# Sequence changes in an antibody Fv against a DUF2513 domain-containing protein

The target is a DUF2513 domain-containing protein from Bacteroidota: MERKKITLIELPELEAEILQLCIFPEAFESIVDEVLTEKKESVIADAVKNLLHYKLLIAANHQNSMSWIYDSDKMRESSFKATADGVEWMEANGQV

The starting Fv, with heavy (HC) and light (LC) chains each numbered sequentially: VH: QVQLVQSGAEVKKPGASVKVSCKASGYTSTIPVIHWVRQAPGQGLEWVGWISSNRDRAFYAQKFRGRVTMTRDTSISTAYMELSRLRSDDTAVYYCARVNGWYDSFFLPFDPWGRGTLVTVSS VL: QAVLTQPPSVSGAPGQRVTISCTGSSSNIGAVDNGHWYQQLPGTAPKLLIYEANKRASGVPDRFSGSKSGTSASLAITGLQAEDEADYYCQSFDLSLSADVFGGGTQLTVL

The predicted pose of the binder on its target:
């Protein structure tokens, strides 16, 4: 099965912004503080969830250091980083 | 492949500032994060901080906050680190290093490193 | 604030095996795929040796290996050679500090 369409995914402005913030690991609280597009924490959390679903982000926390799995109870205990696919998306879409 | 070329050695007096540069060559458009690491003579490596291509966001180690400023000029693929209010214990070699975003891992290593810039602060 | 502990020095004879430890915590070395090793030859910049605990960087001989158990990482060098005389640093990202941390470094002497 060919999965070459990852760079063709259209991301909402908020998701693209979050992906760019996460080139290096960012704690959830830092993402909330730095995002310019949206300030509601729940909307930002949903955007992070979508990026994890596409595997454009990966999550880590102190007890389970790498996960594609969204865990809403651990969002504030987690940091997020763009994956190789996330970086490819940013390059293909002129975001880096 | 990618080389990081750093500015030359500097001699400064206490209280002055120094600005060290780090130019990426051979792979210029996709180096999103540059780290700075210093090493005092005979001592170990000490992380200073990073600067991102995204809005020139920078994050500094707590020890250096208030004295360090990191900037970028993306038009010439160059990152800068400026350290102010220099003290004699700021004498060190200052390295830049890249984090390669093509690894599919959360915890990326520093690769490559620049050759370092010696900053000497003497009273 | 330096949270990674390495022995200050180790030594070995040519052909022997040496190991260098790096002890941290669950917020750094203990995280999966966290922990990297650098070699610094005298008068040169550090060079990536091992990444993600046990993966060799390009061009690194297979006599260098890394491993990790719990919150402690280990670098092993077999078939020790004179050119291995260098300083060795472990490095990790610390999730609690949101910061990179280095061990204090280990000076390897080849007898």

All structures and effects of sequence changes here are computed predictions, not measurements.

1. HC W102->Y versus the starting design: the two are predicted to bind about equally. In CDR-H3, tryptophan only grazes target A84, whereas tyrosine rests against target V87 and E91 and hydrogen-bonds to E91. HC T30 stops packing on that glutamate, so gains and losses may cancel. The start remains the working design.

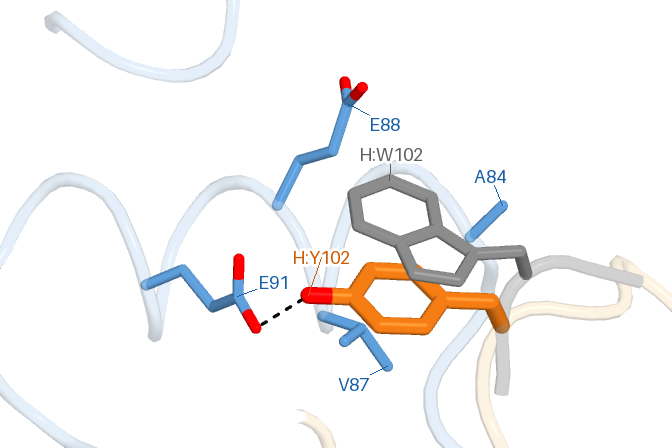
HC W102->Y, with the old side chain gray, the new one orange, and target A84, V87, E88 and E91 blue. In every panel, a dashed line is a polar contact in that particular model; the description keeps to bonds found in a majority of the models.

2. HC R57->Y is expected to weaken binding. The CDR-H2 arginine lies against target L21 and forms salt bridges with target E26 and E34. The variant cannot be placed reliably, but neutral tyrosine cannot form those bridges, which suggests that this acidic patch favors a positive charge. Arginine stays.

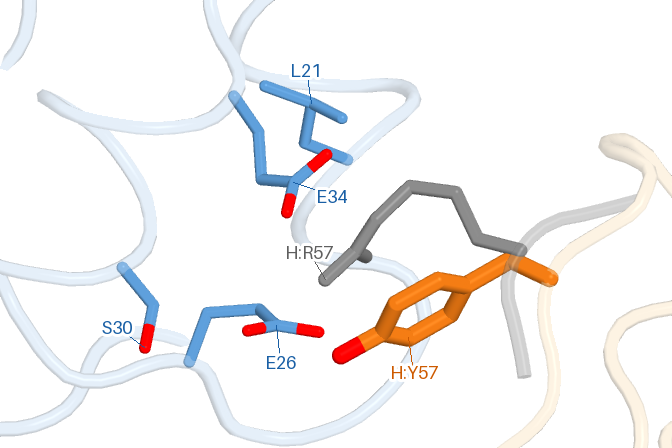
HC R57->Y beside target L21, E26, S30 and E34.

3. Predicted binding strength for HC S53->N/LC D100->I is far lower than for the working design. HC S53 in CDR-H2 only brushes target I23, as LC D100 in CDR-L3 does target F24. These slight contacts do not explain the drop, and the variant's placement is uncertain. Neither change can be blamed alone, and both are dropped.

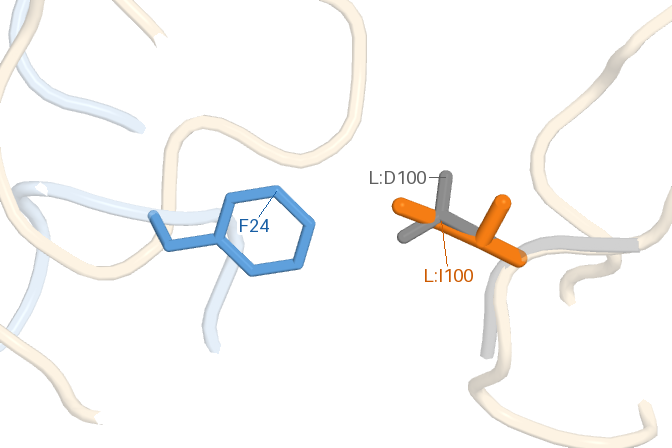
LC D100->I near target F24, with the variant laid onto the earlier design's pose.

4. In the HC D104->L variant, the modelled interaction with the target is weakened. The CDR-H3 aspartate makes only glancing contact with target T83 and A84, and there is no trustworthy structure with leucine. A small polar group may suit this spot better than a hydrophobic one. Aspartate is retained.

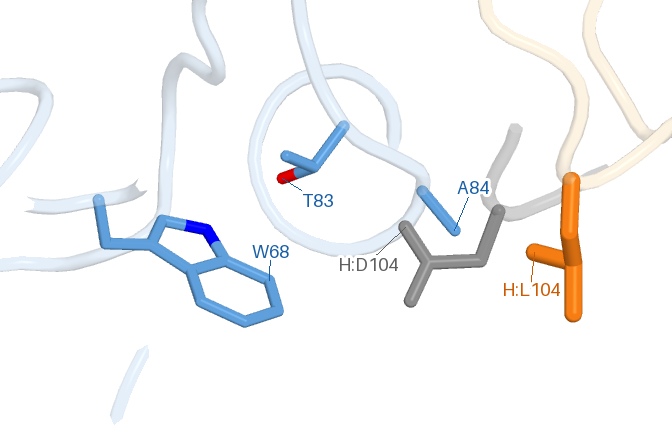
HC D104->L with target W68, T83 and A84.

5. HC F106->W versus the working design: the variant is predicted to bind more weakly. This CDR-H3 phenylalanine nestles among target P25, I58, A59, A60, M66, S79, F80 and K81. Tryptophan's larger ring system may not fit so enclosed a site, although its position is uncertain. Phenylalanine stays.

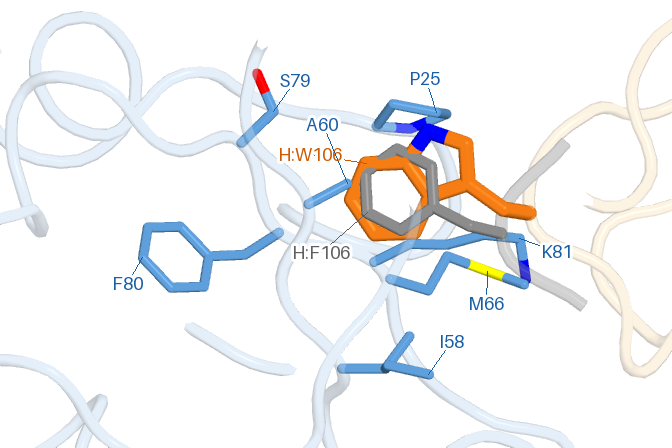
HC F106->W among target P25, I58, A60, M66, S79, F80 and K81.

6. HC H35->W is expected to leave binding about as it is. Either ring at this CDR-H1 position lies against target F24, and elsewhere LC L95 loses its contact with target N61. The larger side chain finds no new partner, which may be why it adds nothing. The change is not kept.

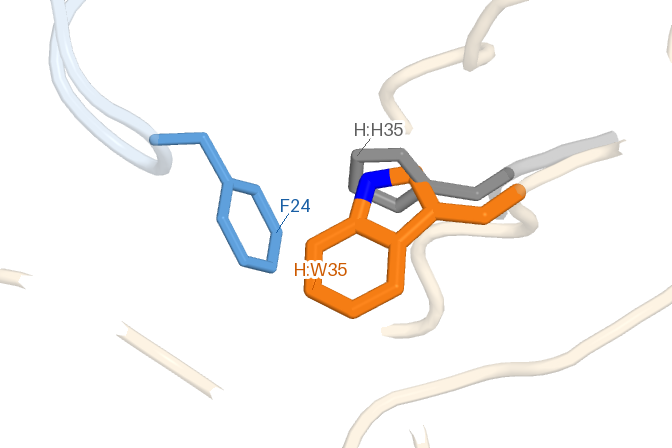
HC H35->W next to target F24.

7. Binding strength for HC Y103->T is computed to be higher than for the working design. Tyrosine only skims target K81 and A84, while threonine hydrogen-bonds to K81 through its backbone. Its CDR-H3 neighbors gain too: the HC G101 backbone bonds to target K81, HC D104 bonds to the target A84 backbone, and HC L108 meets target F24. HC T30 loses its packing on target E91. The smaller, β-branched residue plausibly helps the loop settle against the target. This becomes the working design.

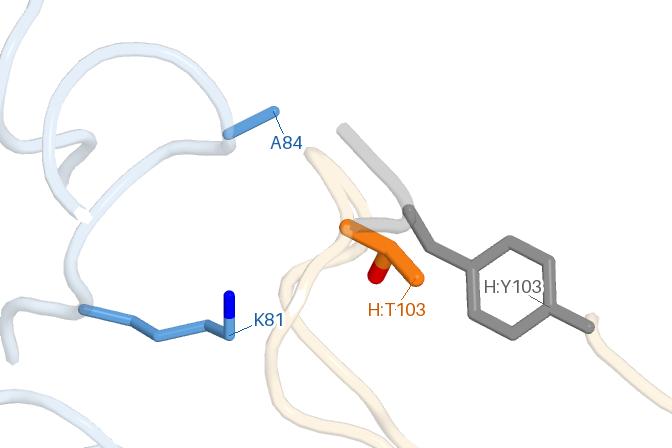
HC Y103->T beside target K81 and A84.

8. In the HC V33->T variant, the predicted interaction is roughly preserved. The CDR-H1 valine lightly touches target I23 and F24, and the similarly shaped threonine touches only I23. Elsewhere, the HC R55 salt bridge to target E17 disappears, as does packing of HC N54 on target Q20 and HC L108 on target F24, at little apparent cost. Valine stays.

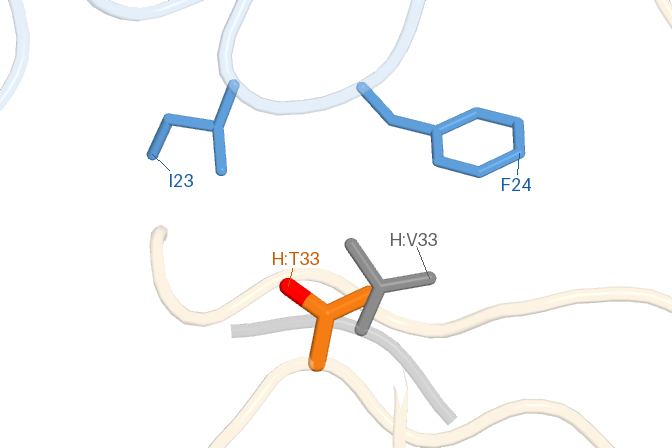
HC V33->T near target I23 and F24.

9. HC F106->Y/LC S96->T versus the working design: far weaker binding is predicted. HC F106 is enclosed by target residues including P25, I58 and F80, whereas LC S96 in CDR-L3 just reaches target H62. Burying a tyrosine hydroxyl could be costly, but the variant has no dependable structure and the two effects cannot be separated. Neither change is kept.

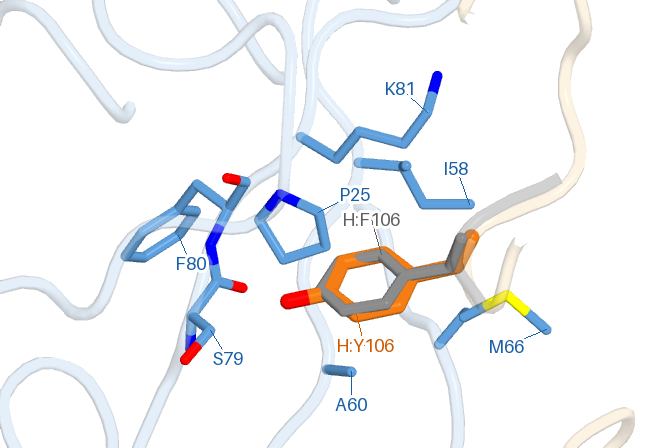
HC F106->Y among target P25, I58, A60, M66, S79, F80 and K81.

10. HC P32->Y is expected to improve binding. Proline sits against target I23, which tyrosine scarcely contacts, so the new ring's packing does not explain the gain. Nearby, HC S29 and T30 gain hydrogen bonds to target E91, while HC N54 stops packing on target Q20. Removing proline's backbone constraint may let CDR-H1 turn its polar groups toward the glutamate. The change joins HC Y103->T in the working design.

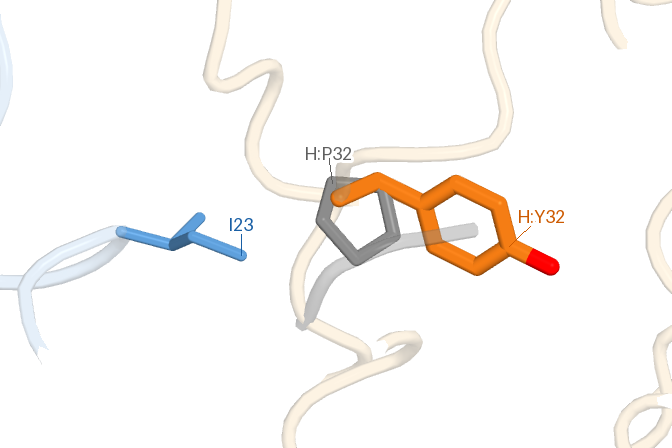
HC P32->Y next to target I23.

11. Modelled binding strength for LC L95->F is far lower than for the working design. The CDR-L3 leucine contacts target N61 and H62, while phenylalanine contacts A60 and H62. HC T30 also loses its hydrogen bonds to target E91, and HC R55 its packing on target L21. The bulkier ring may shift the whole Fv, though the contacts do not fully explain so large a drop. Leucine remains.

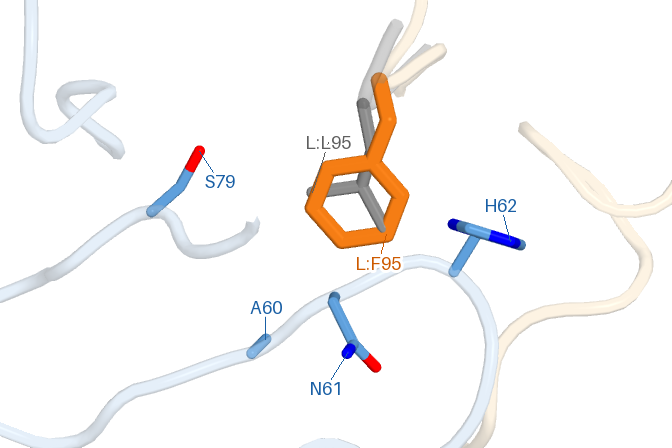
LC L95->F with target A60, N61, H62 and S79.

12. In the HC F106->S variant, the computed interaction is greatly weakened. Of the target pocket that phenylalanine fills, serine only grazes K81. HC W102 trades target E88 for I23 and A84, HC R57 gains a hydrogen bond to target S30, and HC T30 loses its bonds to target E91. The emptied pocket is the likeliest cause, and the change is discarded.

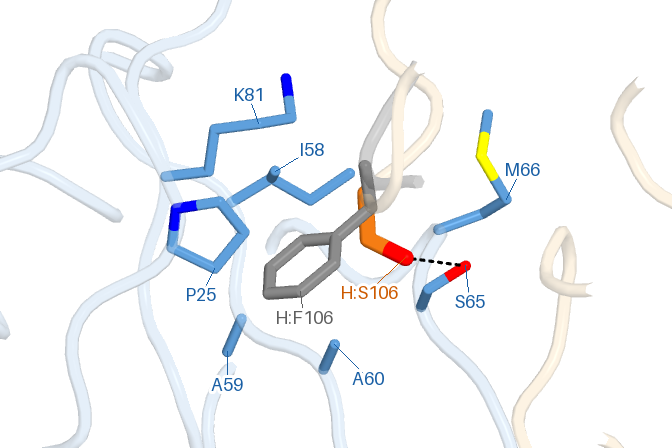
HC F106->S among target P25, I58, A59, A60, S65, M66 and K81.

13. HC F106->N versus the working design: the variant is predicted to bind far more weakly. Asparagine hydrogen-bonds to the target A59 backbone and rests on A60, but gives up the ring's contacts with target P25, I58, S79, F80 and K81. A polar bond appears to be a poor substitute for broad hydrophobic packing. Phenylalanine is retained.

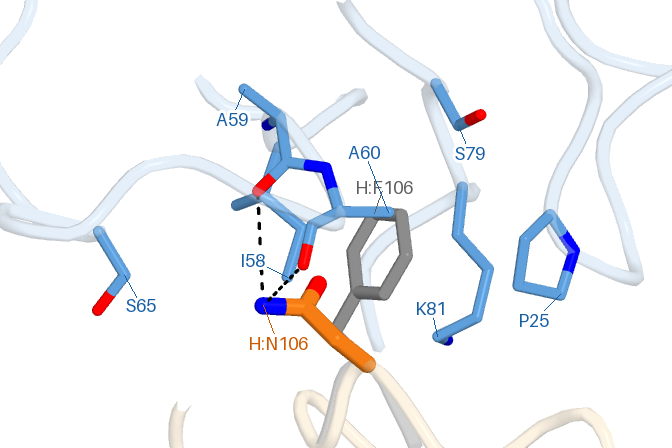
HC F106->N among target P25, I58, A59, A60, S65, S79 and K81.

14. HC N54->V/HC G101->V is expected to improve binding. In CDR-H2, V54 keeps asparagine's contact with target I23 and adds Q20. In CDR-H3, where glycine hardly meets the surface, V101 presses against target I23 and V87, and its backbone hydrogen-bonds to target K81. HC V33 gains packing on target F24, while HC T30 loses its bonds to target E91. Fuller nonpolar packing around target I23 probably helps, though neither valine can be credited alone. Both are carried forward.

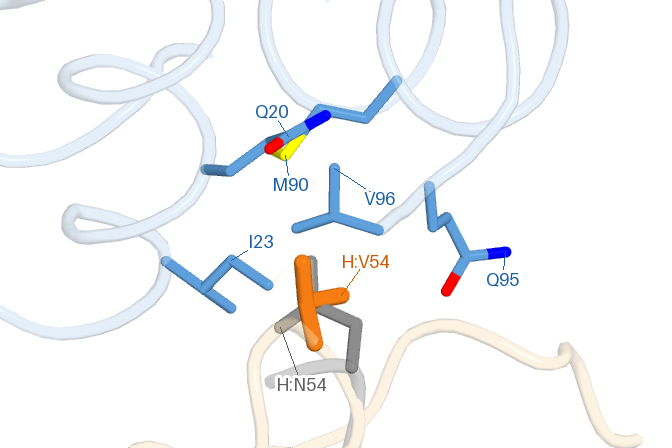
HC N54->V with target Q20, I23, M90, Q95 and V96.

15. Predicted binding strength for HC V33->T/LC V32->G is about level with the working design. HC T33 keeps valine's contact with target I23 but loses F24. In CDR-L1, V32 has no consistent partner, whereas glycine forms a backbone-to-backbone hydrogen bond with target S65. HC W102 gains target A84 and HC V101 loses target V87. These exchanges may balance out, and neither change is kept.

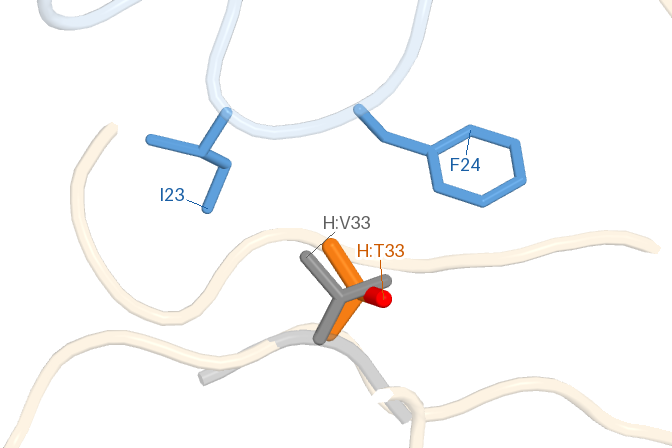
HC V33->T beside target I23 and F24.

The best design overall carries HC P32->Y/N54->V/G101->V/Y103->T and is predicted to bind far better than the start, with a confidently modelled interface: VH: QVQLVQSGAEVKKPGASVKVSCKASGYTSTIYVIHWVRQAPGQGLEWVGWISSVRDRAFYAQKFRGRVTMTRDTSISTAYMELSRLRSDDTAVYYCARVNVWTDSFFLPFDPWGRGTLVTVSS VL: QAVLTQPPSVSGAPGQRVTISCTGSSSNIGAVDNGHWYQQLPGTAPKLLIYEANKRASGVPDRFSGSKSGTSASLAITGLQAEDEADYYCQSFDLSLSADVFGGGTQLTVL

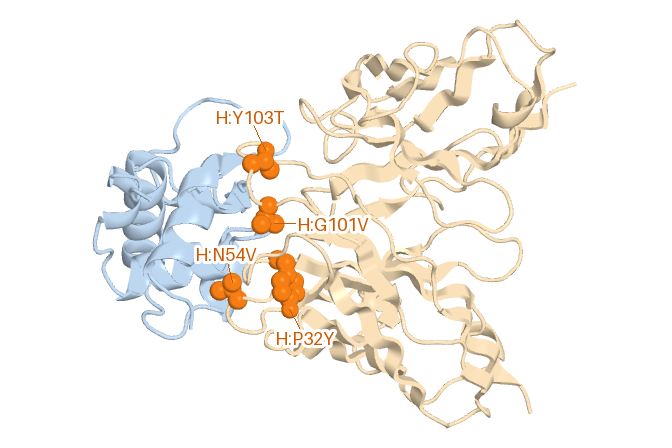
The whole final complex, with the target pale blue, the binder pale orange and the side chains that differ from the start as orange spheres.

Above all, the predictions favor phenylalanine at HC 106, in the pocket formed by target P25, I58 to A60 and S79 to K81. They also favor arginine at HC 57, facing target E26 and E34, and leucine at LC 95, beside target H62. In CDR-H3 they prefer small polar residues, HC T103 and D104, which allow hydrogen bonds to target K81 and A84. In CDR-H1 they prefer tyrosine to proline at HC 32.

Target I23 and F24 appear to want nonpolar or aromatic cover. HC I31, V33, V54 and V101 surround I23, while HC H35, W50, V99, L108 and LC F93 meet F24. Threonine at HC 33, tryptophan at HC 35 and tyrosine at HC 102 are tolerated without predicted gain. The predictions argue against a larger ring or a small polar residue at HC 106, tyrosine in place of the charge at HC 57, leucine at HC 104 and phenylalanine at LC 95, as well as the pairs HC S53->N/LC D100->I and HC F106->Y/LC S96->T.